# Side-chain preferences of a minibinder against Paenibacillus SecB

A loop leucine, set among acidic residues and tyrosines, marked the binding site on the protein export chaperone SecB from Paenibacillus. A 93-residue minibinder was varied against this site, each variant being made from the best design so far, called the working design. All structures and outcomes were computational predictions, not measurements, and real binding may differ.

Target sequence: MKKQKMIKEYFYEDGSLRDIYIMHASQLDWESIFEYLDKNNIQYKITKDGELVNERAINQLMKLRQDYSLNISIDYKGISVSGYFYDADQIEFDIVPEQIQTEDAVDSLIEFMKDISKQINKEVILTEELDIENECFRVTPSGTINFL

Starting binder sequence: MKHFRIRVKPFEKDDGELRPVELDDEDADDLMPKLAKILYRQNAKRIDSRKDGDAVIAEVSGDDPEKIAPRIFMRLLKVESGKDFEIEVEELD

A model of the two together, with the target as the first chain:
């Protein structure tokens, strides 16, 4: 029941994306996220102009960002999580609401956000597309979900 | 690879009417990062943006300027509620 309300309120299908933010990110936070993905065998790839890249250091990725179309694609339990390395000090991913239409998909997304929040000891925030000020909810390192 | 200039001019919607926006520095500083992120999502690169009077300009490198303008328009309408936009694309040498 509560998850069906979340789908209707936060994951309605209108052609827009939803963004996942981590504010005030450090180089260690980026490293910790890649370590989390690797240790949990979560499939992801980083590409520049469509070709695979082995680089994982955020400072080097930001240099590549200047000259290449750089992105990360993460497949978390059937949810496509995308990133574009906009800034080194703010981690930002997006998701497609069309993939978050079941209670299982909601659980998986929340699990992903909780895992990252715990790994980096920072809040992970879900927002409307490109709108940090239109927050849907956030997850704390303790696993609390705060609706605003 | 092509180089092009994208000019984005915002308008406010007021009961179905479009009114020009007087774009101050704070408004431009809010719009420029959003435009850059939308462009990065469209595989653009080497984005260099600035305020230009009542508009924001982004000069970018990419593959297909004809496809970019409608996609920017669609994204801006979704992320800037209550606004509309005039978008001009000029291919550079």
């Amino acid at each position: 029941m509560k998850k069906q309300k979340m789908i209707k309120e936060y994951f309605y299908e209108d052609g827009s994306l939803r963004d996942i933010y981590i504010m005030h990110a450090s180089q260690l936070d980026w490293e910790s996220i890649f370590e989390y993905l690797d240790k949990n065998n979560i499939q992801y790839k980083i590409t520049k102009d469509g070709e695979l890249v082995n680089e994982r250091a955020i400072n080097q990725l930001m240099k590549l960002r200047q000259d290449y179309s750089l992105n990360i694609s993460i497949d978390y339990k059937g949810i496509s999580v995308s990133g574009y390395f906009y800034d080194a000090d703010q981690i930002e991913f997006d998701i497609v609401p069309e993939q978050i239409q079941t209670e299982d998909a909601v659980d998986s997304l929340i699990e992903f956000m909780k895992d990252i929040s715990k790994q980096i000891n920072k809040e992970v925030i879900l927002t409307e597309e490109l709108d940090i000020e239109n927050e849907c909810f956030r997850v704390t390192p303790s696993g609390t979900i705060n609706f605003l | 690879m092509k180089h092009f200039r994208i000019r984005v001019k915002p308008f406010e919607k007021d009961d179905g009417e479009l009114r020009p926006v007087e774009l101050d520095d704070e408004d431009a500083d809010d719009l420029m990062p959003k435009l850059a992120k939308i462009l990065y999502r469209q595989n653009a690169k080497r984005i260099d943006s600035r305020k230009d009077g009542d508009a924001v300009i982004a000069e970018v490198s990419g593959d297909d300027p004809e496809k970019i303008a409608p996609r920017i328009f669609m994204r801006l309408l979704k992320v800037e509620s209550g606004k509309d936009f005039e978008i001009e694309v000029e291919e550079l040498d």

That leucine, target L130, lay against both helix 1 and helix 2 of the starting binder. The binder's strand 3 met the target loops around D49 and Y68.

## The two helices around target L130

The first mutation, R41E, replaced a helix 1 arginine that formed salt bridges with target D19, D94 and E129, hydrogen-bonded to Y86 and rested against L17, Y84 and L130. Benchmarked against the working design, the variant ranked far lower for predicted binding. No reliable complex emerged, probably because a negative charge now faced an acidic cluster.

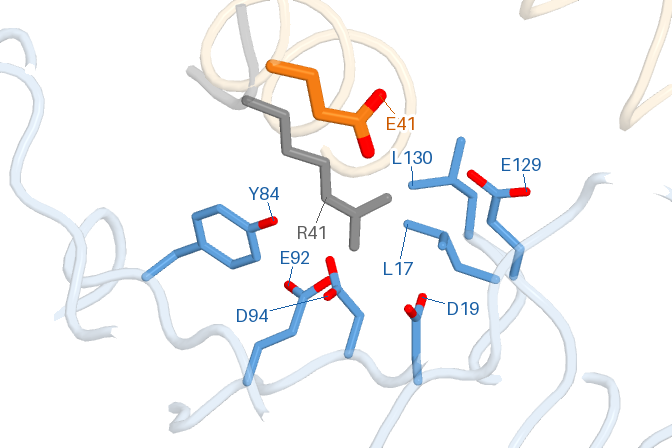
Binder R41E with target L17, D19, Y84, E92, D94, E129 and L130, showing the old side chain in gray, the new one in orange and target residues in blue. Only one of the repeated predictions is pictured each time, with dashes for its possible hydrogen bonds; the description keeps to bonds found in a majority of the models.

On helix 2, K78R changed a lysine that lay against target S16. The predicted affinity roughly equaled that of the working design, so the lysine stayed. The arginine touched target G15 and hydrogen-bonded to the D14 backbone, apparently an even exchange.

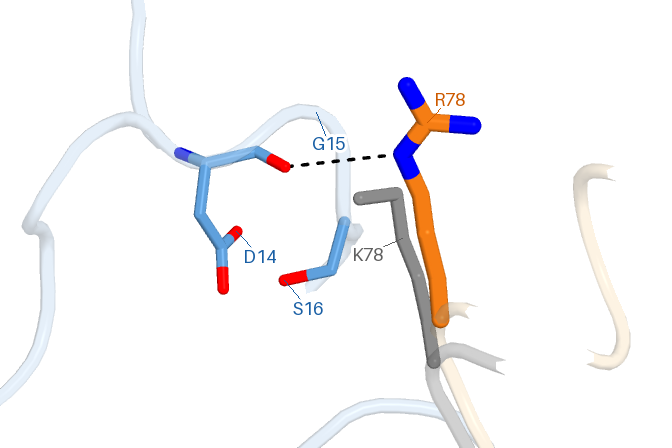
Binder K78R with target D14, G15 and S16.

K37Q altered a helix 1 lysine that contacted target Y86 and L130 and paired with E92. Taken alone, the variant was expected to bind far less tightly than the working design. It could not be placed with confidence, suggesting that a neutral amide was no substitute for the salt bridge.

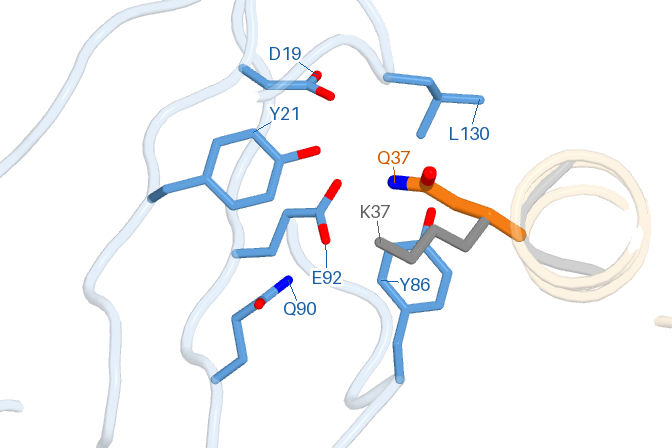
Binder K37Q, overlaid on the earlier pose, with target Y86, Q90, E92 and L130.

R75Y replaced a helix 2 arginine that hydrogen-bonded to the target G15 backbone and formed a salt bridge with E129. Carrying it, the modelled complex appeared less stable than that of the working design. The tyrosine leaned on target L130, while binder V79 lost contact with target E129 and L130. New interactions, including a salt bridge from binder R71 to target E129, apparently did not compensate.

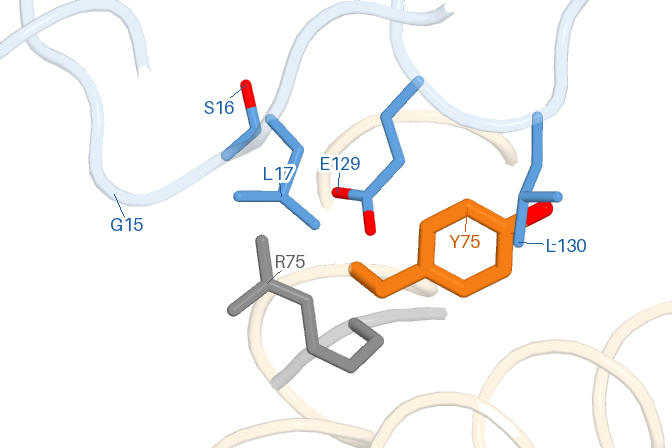
Binder R75Y with target G15, S16, L17, E129 and L130.

K37L put leucine in place of the lysine paired with target E92. Against the working design, it ranked far lower for predicted binding and gave no dependable pose. Leucine can mimic the hydrocarbon stem of lysine, so the missing charge was a likely cause.

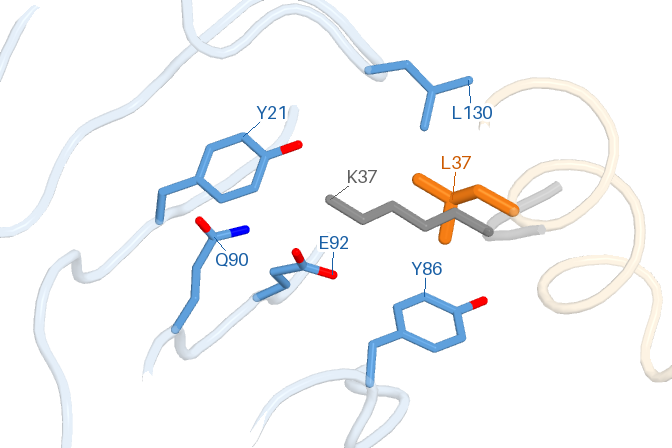
Binder K37L with target Y21, Y86, Q90, E92 and L130.

K37E reversed the charge of the same lysine. The computed affinity trailed far behind that of the working design, and the binding mode was uncertain. Repulsion from target E92 was plausible, although all three replacements shared the loss of a positive charge.

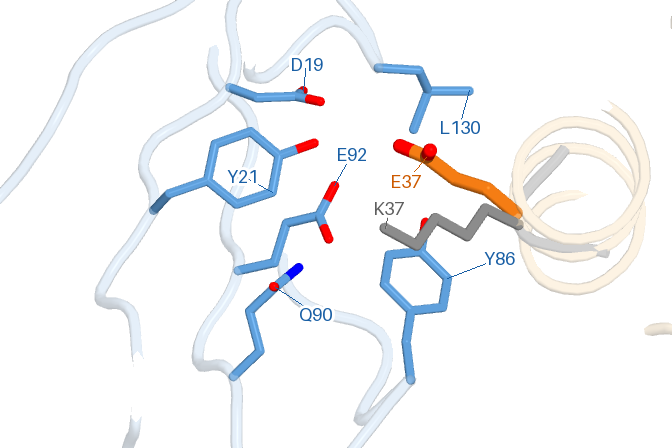
Binder K37E, overlaid on the earlier pose, with target Y86, Q90, E92 and L130.

K78E reversed the charge of the lysine beside target S16. On its own, this variant was predicted to bind less tightly than the working design. The glutamate sat near target E129, and their repulsion probably outweighed the packing gained elsewhere.

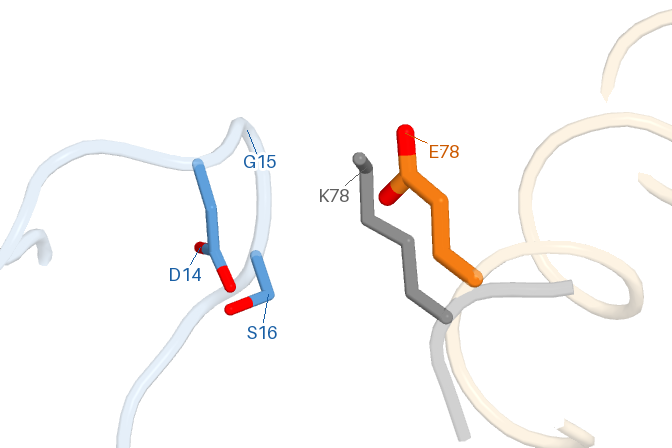
Binder K78E with target D14, G15 and S16.

K78I exchanged that same lysine for a branched, nonpolar residue. With it, the modelled complex appeared more stable, and the variant became the working design. Isoleucine kept the contact with target S16, although binder R41 lost its salt bridge to target D19. The contacts did not explain the gain, but this position may have suited compact packing more than charge.

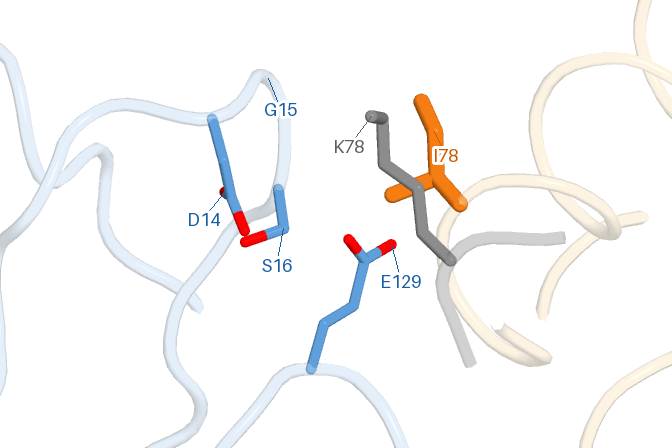
Binder K78I with target D14, G15, S16 and E129.

## The acidic patch at target D94 and E129

R75T shortened the side chain that linked the target G15 backbone and E129. Compared with the working design, now carrying I78, the variant ranked lower for predicted binding. Threonine only grazed target E129 and L130 and was probably too short to replace the arginine's bonds, even though binder R41 regained target D19.

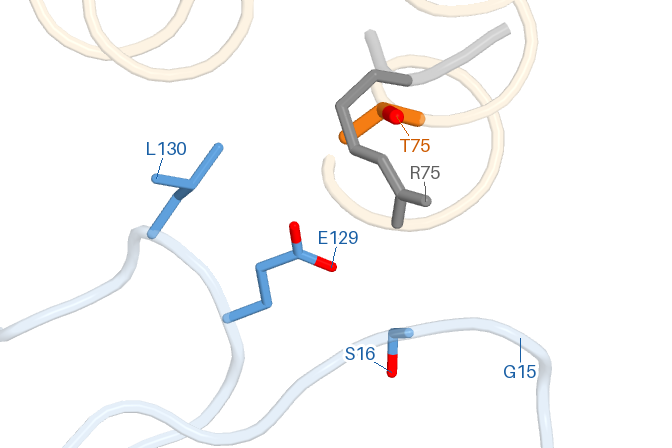
Binder R75T with target G15, S16, E129 and L130.

R75L replaced the same arginine with leucine. Its predicted affinity fell far short of the working design's. Leucine settled against target E129 and L130, while binder I78 left target S16 and binder V79 left target E129. As with tyrosine and threonine, contact alone seemed unable to stand in for the salt bridge and backbone hydrogen bond.

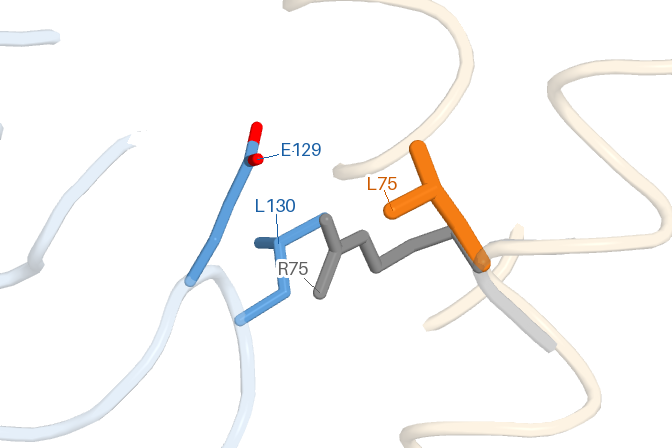
Binder R75L with target E129 and L130, the old binder overlaid on the new pose.

I38M and R41D were introduced together on helix 1, where I38 touched target L130 and R41 paired with target D94 and E129. The double variant was expected to bind far less tightly than the working design, and it had no reliable placement. Charge reversal was the likelier cause, given R41E, but the effect of I38M was not isolated.

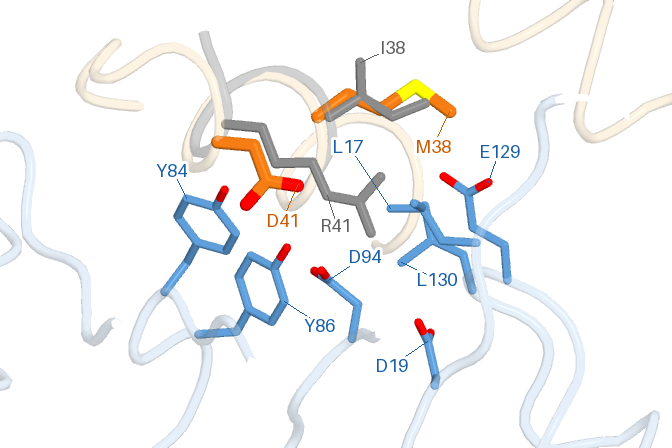
Binder R41D and I38M, overlaid on the earlier pose, with target D19, Y84, D94, E129 and L130.

R41Y substituted an aromatic ring for that arginine, which also contacted target Y84, Y86 and L130. Carrying it, the modelled complex appeared far less stable than that of the working design. Tyrosine kept the packing against target Y84 and L130 and hydrogen-bonded to E92, which pointed to the lost salt bridges as the main cost. Binder N43 and K45 also lost polar contacts.

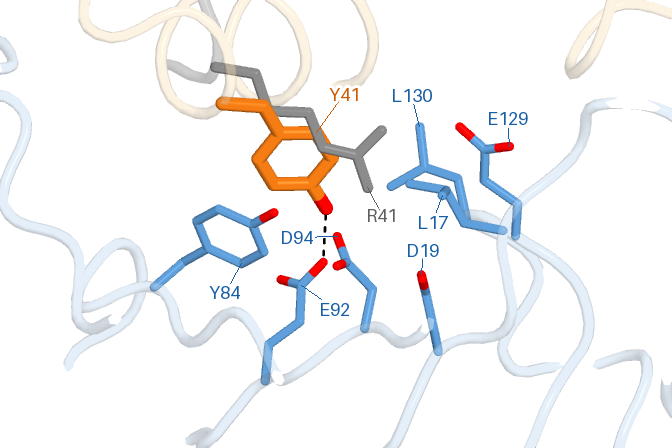
Binder R41Y with target Y84, E92, D94, E129 and L130.

R41A cut the same side chain back to a methyl group. The variant ranked far below the working design for predicted binding, and no well-defined complex was obtained. Because alanine added neither bulk nor repulsion, losing the arginine appeared sufficient to undo the interface.

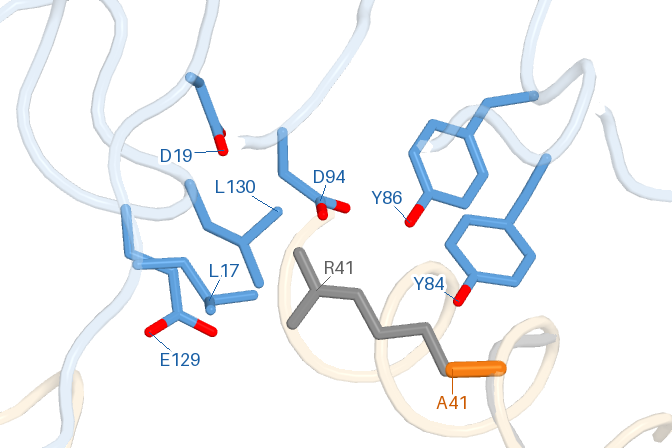
Binder R41A, overlaid on the earlier pose, with target D19, Y84, D94, E129 and L130.

## Strand 3 and the interface rim

One variant combined K45F and V79I. Binder K45, on strand 3, paired with target D49 and touched D67 and Y68, while binder V79, on helix 2, lay against target E129 and L130. The computed affinity about matched that of the working design, and neither mutation was kept. F45 contacted target Q66 and D67, and I79 only target E129. New packing may have offset the lost salt bridge, but the two effects could not be separated.

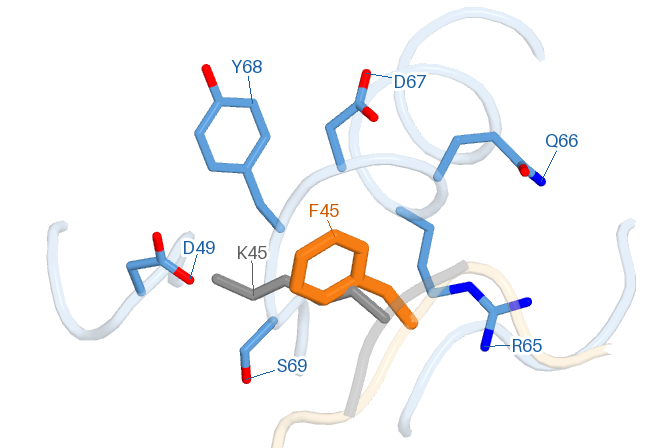
Binder K45F with target D49, Q66, D67 and Y68.

D30K and K45R changed a helix 1 aspartate without a persistent target contact and the lysine paired with target D49. Taken together, they were predicted to give tighter binding, and both entered the working design. K30 formed a salt bridge with target E133, while R45 kept the lysine's contacts and added a hydrogen bond to the target D67 backbone. Either or both could have improved the match to this acidic surface.

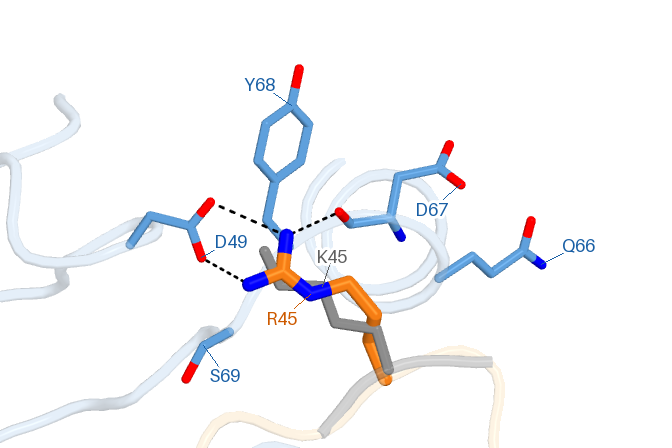
Binder K45R with target D49, Q66, D67, Y68 and S69.

R46L replaced a strand 3 arginine that formed a salt bridge with target D67. With leucine there, the modelled complex appeared more stable than that of the working design, and the mutation was carried forward. L46 made no consistent target contact. Elsewhere, binder M1, A36 and K37 gained contacts with target D49, Y86 and D87, respectively, while others were lost, including binder K30's salt bridge. The benefit may have come indirectly, through a shift in pose.

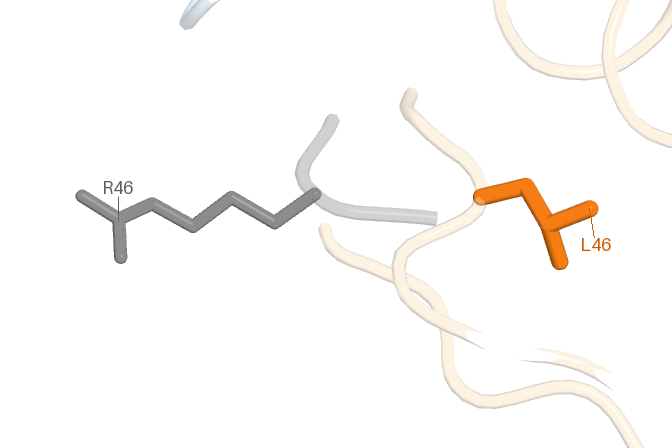
Binder R46L, with the old binder overlaid on the new pose.

## The binder's loops

V21L enlarged a loop residue that had no lasting contact with the target. Benchmarked against the working design, the variant ranked about equally for predicted binding and was not kept. Leucine did not engage the target either, which probably explained the lack of effect.

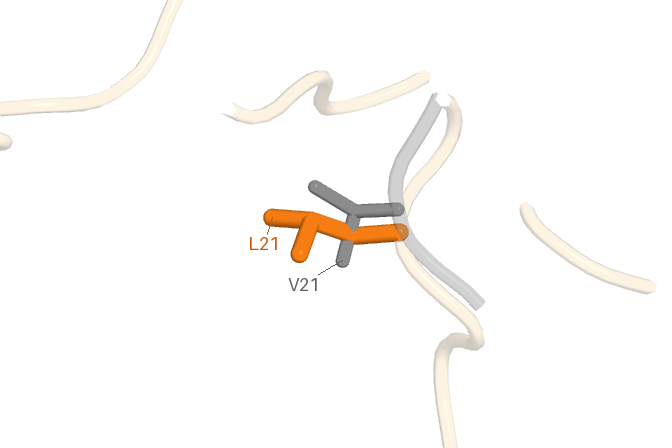
Binder V21L, with no target residue near enough to be drawn.

S81K placed a lysine at another loop position lacking a regular target contact. The expected affinity was about equal to that of the working design, so the serine remained. Lysine formed a salt bridge with target E128, but such pairs at an interface edge may yield little because water competes for both charges.

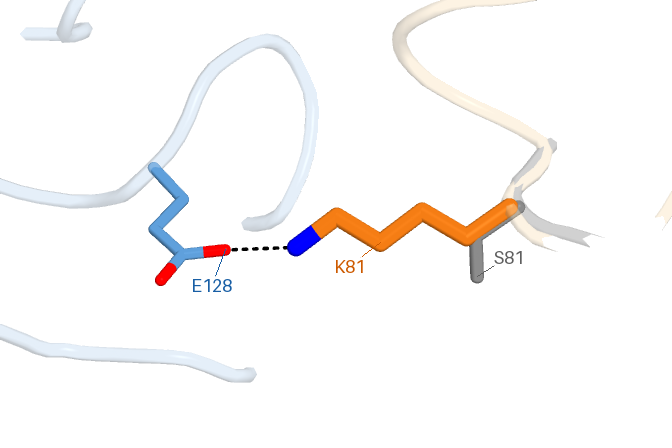
Binder S81K with target E128.

## The interface as a whole

The best design carried D30K, K45R, R46L and K78I. It ranked far above the starting binder for predicted binding, and its interface was modelled with confidence.

Final binder sequence: MKHFRIRVKPFEKDDGELRPVELDDEDADKLMPKLAKILYRQNARLIDSRKDGDAVIAEVSGDDPEKIAPRIFMRLLIVESGKDFEIEVEELD

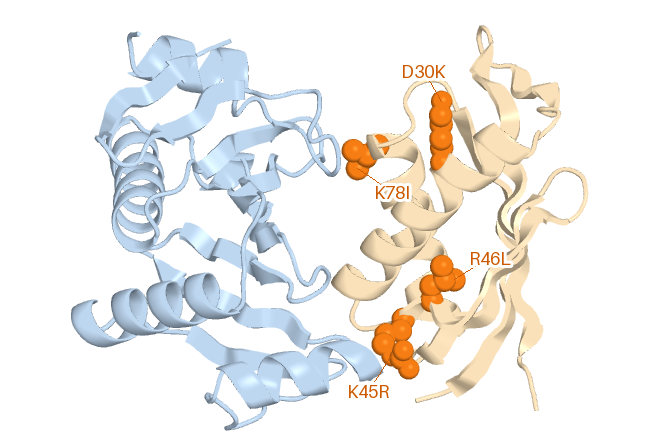
The final complex, with the target in pale blue, the binder in pale orange and side chains that differ from the start as orange spheres.

The predictions favored long, positively charged side chains at three binder positions. In the final model, K37 paired with target D87 and E92, R41 with target D19, E92 and D94, and R75 with target E129, while also bonding to the target G15 backbone. Around them, binder I38 and V79 covered target L130. Binder Y40, which was never varied, hydrogen-bonded to the target backbone at R65, Y68, L70 and F85.

At the binder's rim, the predictions favored isoleucine at 78, leucine at 46, and arginine at 45 together with lysine at 30, and they were indifferent to the mutations tried at 21 and 81. They disfavored acidic residues at binder positions 37, 41 and 78, and every neutral replacement tried at 37, 41 and 75, even those that still packed against the target.